Client: The target is a VRR-NUC domain-containing protein, with this sequence: MQKITERYIEEQLVKTVKAHQGLCLKLNSISLTGLPDRLVLLPGGKCAFVEVKRPGEKLRPIQVKRIKQLMQLGFLCYMLDDLTQIVPIIEEVTSSGV

The starting nanobody is: EVQLVESGGGLVQPGGSLRLSCAASGRTSSIYTMAWFRQAPGQEREFVAGIRLIIDDTLYADSVRGRFTNSRDNSKNTLYLQMNSLRAEDTAVYYCAASSRPGLGVRPDPNYYDYWGQGTLVTVSS

Consultant: All the structures and effects I describe come from a prediction model, not from measurement, and real binding may differ.

Client: Numbering each chain sequentially, the first round is I54R in the binder's CDR2, where isoleucine rests against the target's L59 and M79. What happens?

Consultant: It is predicted to be harmless. Arginine keeps M79 but leaves L59, while the binder's Y32 settles against the target's Q85. The changes may offset each other. The starting design remains the parent sequence, meaning the best so far.

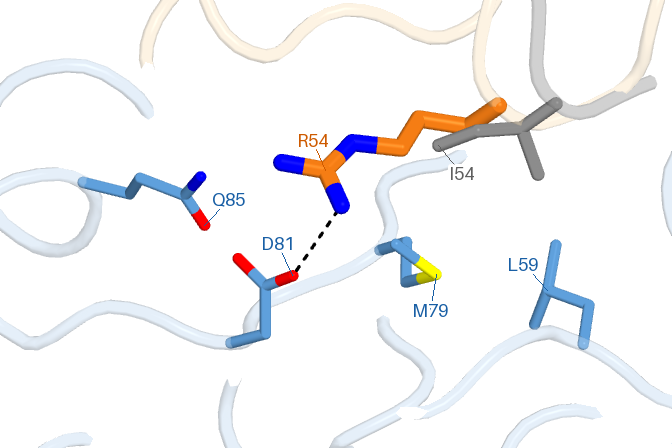
I54R near the target's L59, M79, D81 and Q85, with the old side chain gray, the new one orange and target residues blue. Only one of the repeated predictions is pictured each time, with dashes for its possible hydrogen bonds; some don't hold up in repeat predictions, and the text doesn't count them.

Client: What about G105N in CDR3? The glycine only grazes the target's M71.

Consultant: That ranks higher and becomes the parent sequence. Asparagine lies against the target's M71 and L76 and hydrogen-bonds to the backbone of F75 and C77. The binder's L104 also gains contact with the target's M79. The short amide probably anchors the loop to backbone groups that glycine leaves unused.

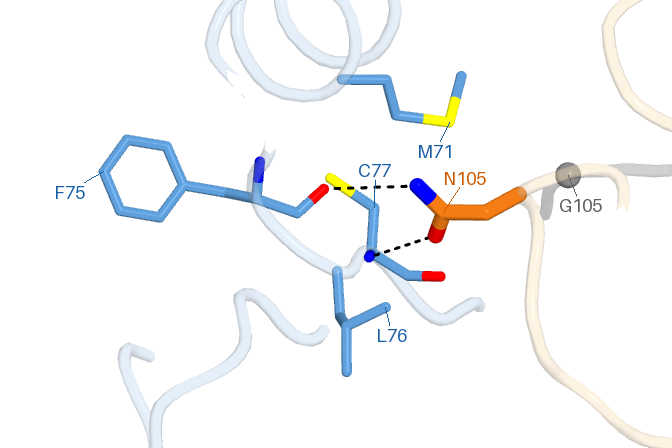
G105N beside the target's M71, F75, L76 and C77.

Client: Next is R52L+P102N+G103K. R52 touches the target's M71, P102 sits against Y78, Q85 and I89, and G103 brushes C77 and Y78.

Consultant: The combination is predicted to be very harmful, and the model cannot place the binder reliably. Polar side chains may suit the largely hydrophobic surface around the target's Y78 poorly, but no single replacement can be blamed.

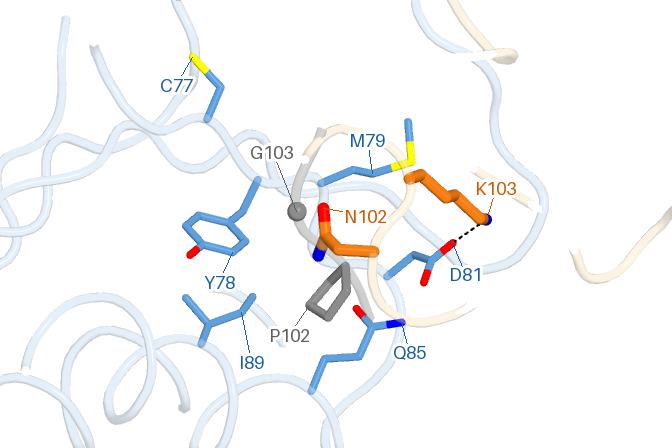
P102N and G103K with the target's C77, Y78, M79, D81, Q85 and I89.

Client: And S100T? This CDR3 serine has no consistent contact with the target.

Consultant: The ranking is essentially unchanged, so the parent sequence stays. Threonine makes no lasting contact either, which probably explains the indifference. The binder's I54 loses touch with the target's L59, at no evident cost.

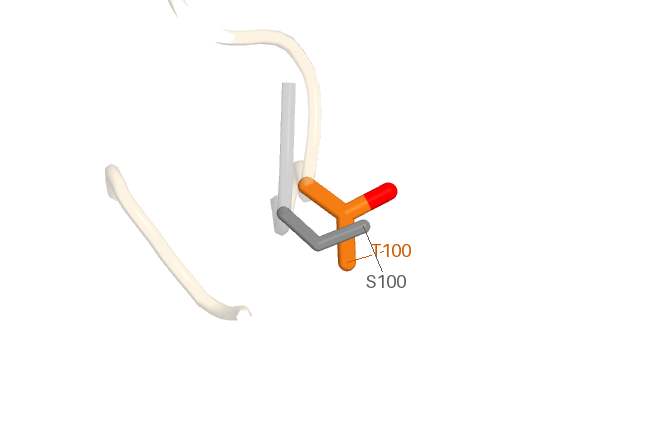
S100T, with no target residue close enough to draw.

Client: How does N105M fare? The asparagine touches the target's M71 and L76 and bonds to the F75 and C77 backbone.

Consultant: By the model, it is far less likely to bind, and no dependable binding arrangement emerges. Methionine lacks the amide for those bonds. So does the original glycine, which still docks, so the longer side chain may also crowd the site.

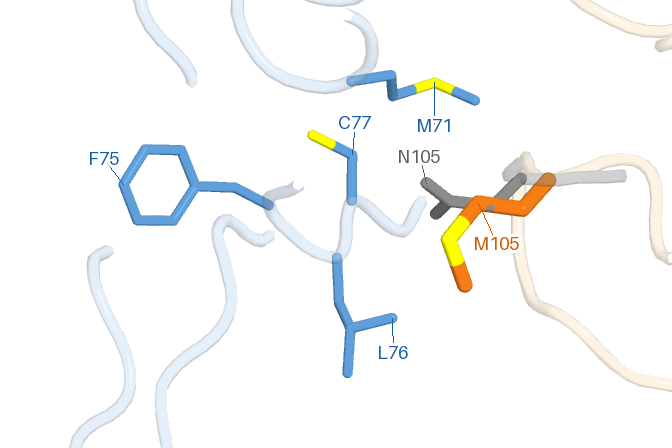
N105M near the target's M71, F75, L76 and C77.

Client: What does Y112F do in CDR3, where tyrosine just brushes the target's E92?

Consultant: It is predicted to make no real difference and is not kept. Phenylalanine has no persistent target contact, suggesting that the tyrosine hydroxyl contributes little at this edge of the interface.

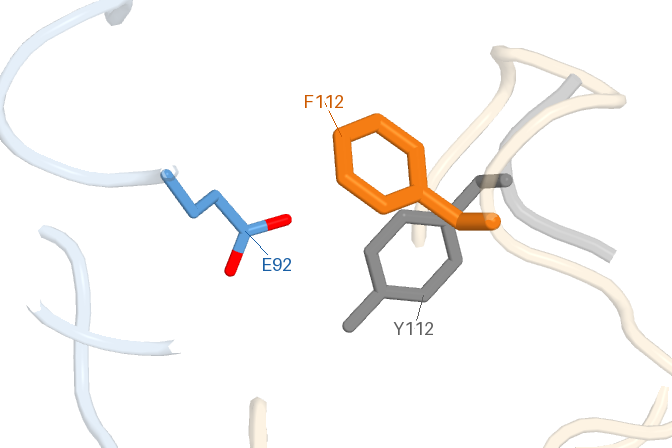
Y112F with the target's E92.

Client: Consider N105L, replacing the asparagine that lies against the target's M71 and L76 and bonds to the nearby backbone.

Consultant: This is predicted to diminish binding sharply, leaving the binder's position uncertain. Leucine is roughly asparagine's size, but bulkier at the tip and unable to hydrogen-bond through its side chain. Together with methionine, it suggests that the site wants a compact polar group despite its hydrophobic neighbors.

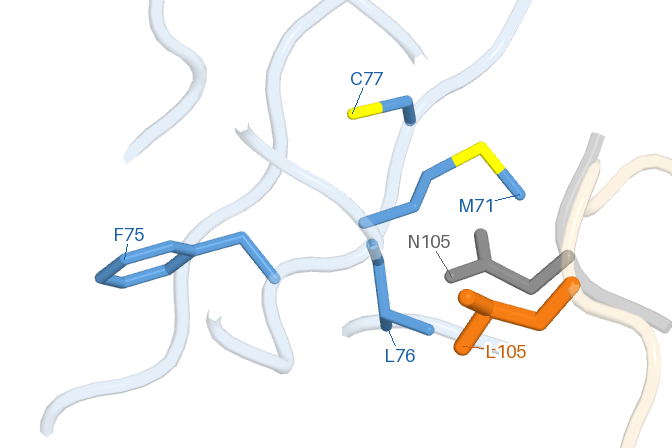
N105L beside the target's M71, F75, L76 and C77.

Client: Now I54R+R101K+P102L. I54 touches the target's L59 and M79, R101 forms a salt bridge with E92, and P102 meets Y78, Q85 and I89.

Consultant: The set is predicted to boost binding, and all three replacements enter the parent sequence. R54 lies against the target's M79, bonds to its backbone and forms a salt bridge with D81. K101 touches E92 without the bridge. L102 keeps proline's contacts and adds P88, and the backbones of L102 and the binder's G103 now bond to E92.

The binder's D57 also pairs with the target's K68, though I55 loses K68 and Y32 loses M79 and its bond to D81. Replacing proline frees a backbone NH, which plausibly helps the loop engage E92. I54R alone is neutral, but the credit here cannot be divided.

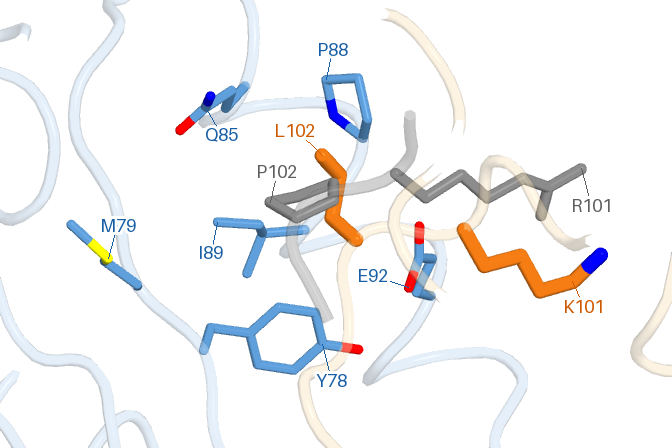
P102L and R101K with the target's Y78, M79, Q85, P88, I89 and E92.

Client: What about R54I+L102P+N105G? R54 holds the target's M79 and D81, L102 covers the patch around Y78 and bonds to E92, and N105 bonds to the F75 and C77 backbone.

Consultant: It ranks far lower. These reversions remove the D81 salt bridge and the hydrogen bonds to the target's M79, F75, C77 and E92 from the affected stretches of the binder. I54 recovers the target's L59 and I55 recovers K68, but P102 touches only Y78 and I89. The regained packing apparently cannot replace the polar anchors.

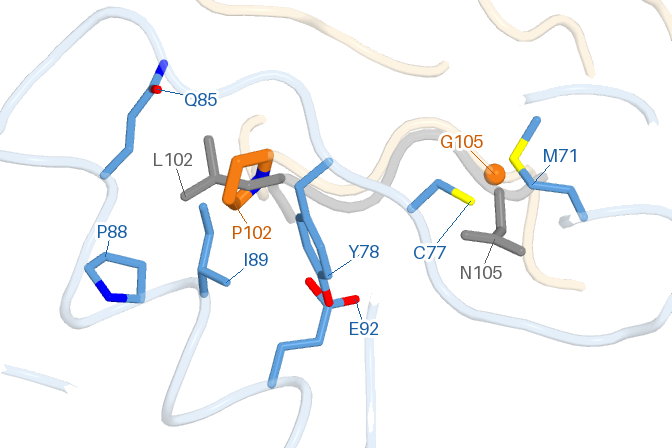
L102P and N105G near the target's M71, C77, Y78, Q85, P88, I89 and E92.

Client: Next comes D57N+L102G+L104P. D57 pairs with the target's K68, and L102 covers Y78, Q85, P88 and I89. L104 touches I67, C77, Y78 and M79, bonding backbone to backbone with C77.

Consultant: The model makes this much less likely to bind and finds no trustworthy placement. Asparagine removes a charge, glycine removes a hydrophobic side chain, and proline has no backbone NH to offer the target's strand. Any of these could matter.

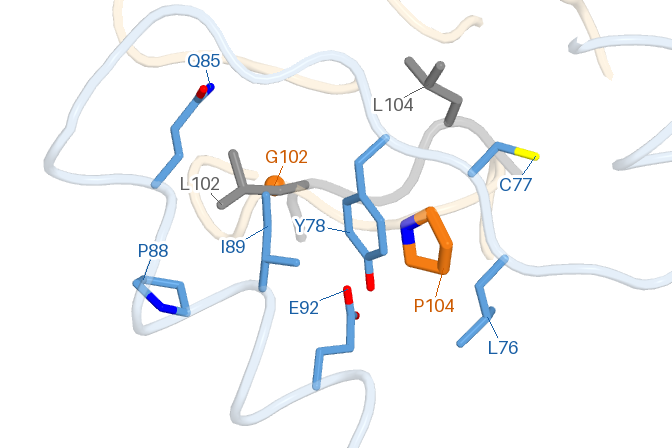
L104P and L102G with the target's L76, C77, Y78, Q85, P88, I89 and E92.

Client: And R52Y alone, in CDR2? The arginine leans on the target's M71.

Consultant: That is predicted to be harmful. Tyrosine makes no stable target contact, and the binder's N105 loses both L76 and its bond to the C77 backbone. R52 may therefore help position CDR3 as well as touch the target.

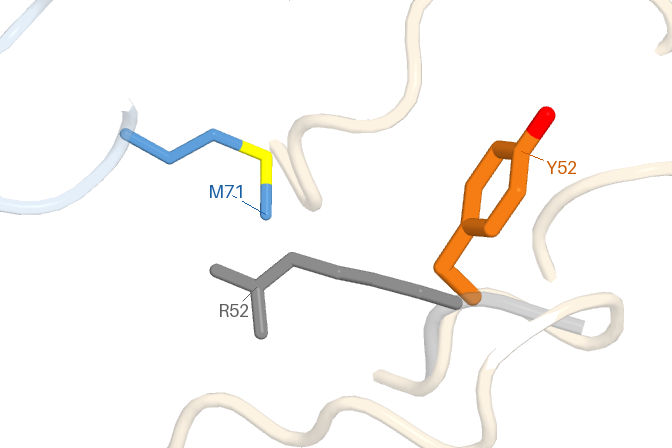
R52Y near the target's M71.

Client: How about R52G+L104T+N105E? R52 touches the target's M71, L104 lies along I67 and C77 to M79, and N105 bonds to the F75 and C77 backbone.

Consultant: Predicted binding diminishes greatly. G52 loses the target. T104 keeps the backbone pairing, adds a bond to C77 and touches M71, but gives up I67 and M79. E105 retains only M71, and the binder's D57 loses its bridge to K68. Glutamate cannot donate hydrogen bonds as asparagine does, which is one likely contributor among several.

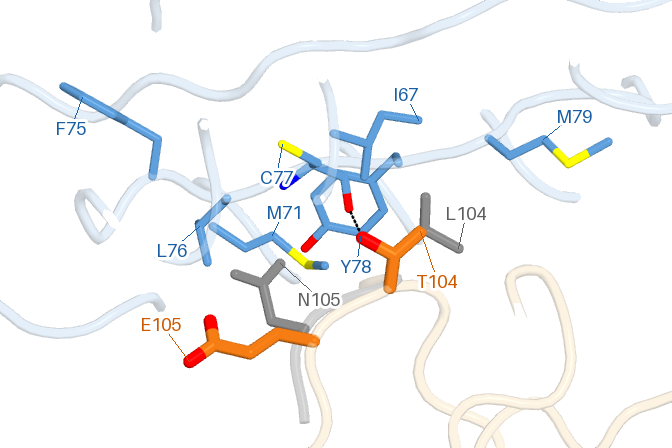
L104T and N105E with the target's I67, M71, F75, L76, C77, Y78 and M79.

Client: What happens with L102F? Leucine sits against the target's Y78, Q85, P88 and I89, with its backbone bonded to E92.

Consultant: It ranks much lower. Phenylalanine keeps all those contacts, and the binder's Y32 gains a bond to Q85. However, R54 loses its bond to the target's M79 backbone, and G103 loses its bond to E92. The larger ring may nudge the binder out of place, though the contacts only partly explain so large a drop.

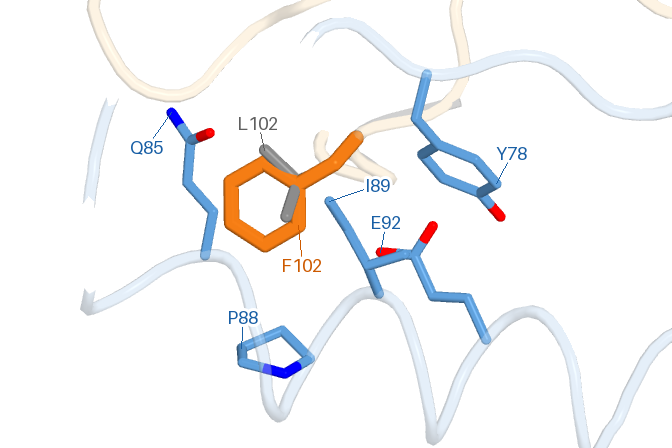
L102F against the target's Y78, Q85, P88, I89 and E92.

Client: Take L102E+N105T+R107Y. L102 occupies that same patch, N105 bonds to the target's F75 and C77 backbone, and R107 in CDR3 skims L76.

Consultant: These are predicted to be strongly harmful together, with no credible docked arrangement. Glutamate would put a negative charge on a hydrophobic patch near the target's acidic E92, and threonine may be too short for asparagine's bonds. Neither explanation is tested separately.

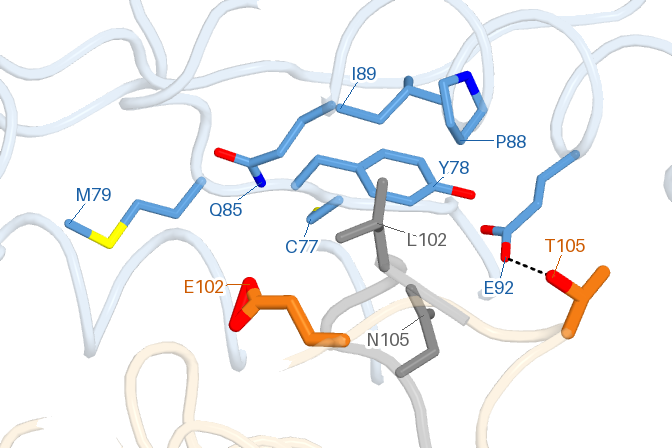
L102E and N105T with the target's C77, Y78, M79, Q85, P88, I89 and E92.

Client: What about G103A in CDR3? The glycine's backbone bonds to the target's E92.

Consultant: This is predicted to boost binding substantially, and it joins the parent sequence. Alanine keeps the bond and nestles against the target's Y78. The binder's Y32 gains a bond to Q85, and I55 regains K68. The methyl group probably fills a small gap and may steady the loop.

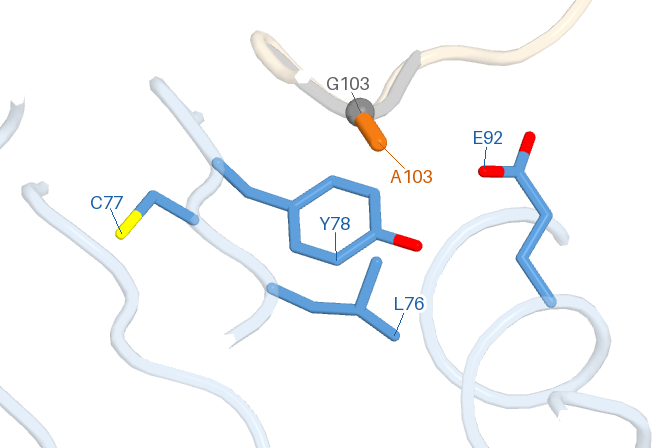
G103A beside the target's L76, C77, Y78 and E92.

Client: And R52Y+L102I+R107L? R52 touches the target's M71, L102 meets Y78, Q85, I89 and E92, and R107 lightly brushes L76 and V98.

Consultant: The result ranks far lower and is dropped. I102 keeps leucine's contacts and adds P88, but Y52 scarcely reaches M71 and L107 has no lasting contact. The binder's R54 loses its M79 backbone bond, L104 loses M71, and I55 trades K68 for L59. R52Y is unfavorable alone in an earlier parent sequence, so it probably contributes; the other replacements' shares are unclear.

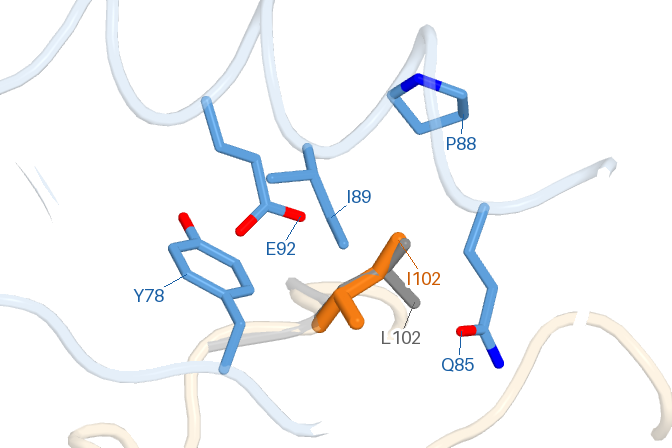
L102I with the target's Y78, Q85, P88, I89 and E92.

Client: Which design comes out best overall?

Consultant: The one carrying I54R+R101K+P102L+G103A+G105N. It ranks far higher than the start, and the model is confident of its interface. Its sequence is: EVQLVESGGGLVQPGGSLRLSCAASGRTSSIYTMAWFRQAPGQEREFVAGIRLRIDDTLYADSVRGRFTNSRDNSKNTLYLQMNSLRAEDTAVYYCAASSKLALNVRPDPNYYDYWGQGTLVTVSS

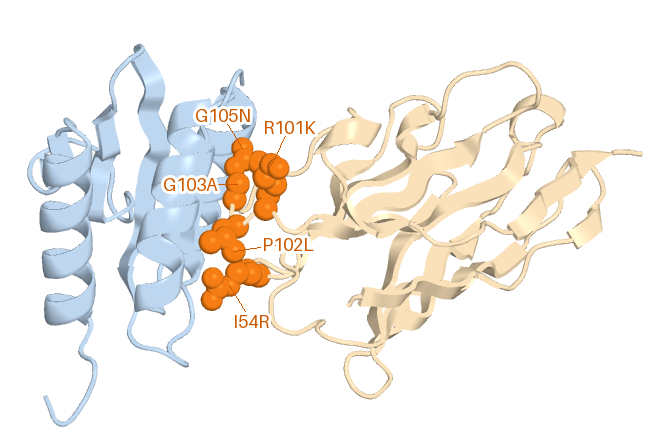
The final complex, with the target pale blue, the binder pale orange and side chains differing from the start as orange spheres.

Client: So what does this target want from a binder?

Consultant: The predictions favor a CDR3 fitted closely to the target's C77 to M79 strand and the helices beside it. They favor leucine at binder position 102, against Y78, Q85 and I89, and a small alanine at 103, with both backbones bonding to E92. Leucine at 104 supplies hydrophobic contact and backbone pairing with C77, while asparagine at 105 bonds to the F75 and C77 backbone.

In CDR2, the favored design has R52 against the target's M71, R54 reaching M79 and D81, I55 against V64 and K68, and acidic D57 paired with K68. CDR1's Y32 bonds to Q85. Binder positions 100 and 112 tolerate conservative replacements.

The clearest things to avoid are methionine or leucine at 105, phenylalanine at 102 and tyrosine at 52. Proline at 104, lysine at 103 and glutamate at 102 or 105 are suspect too, although each appears only alongside other replacements.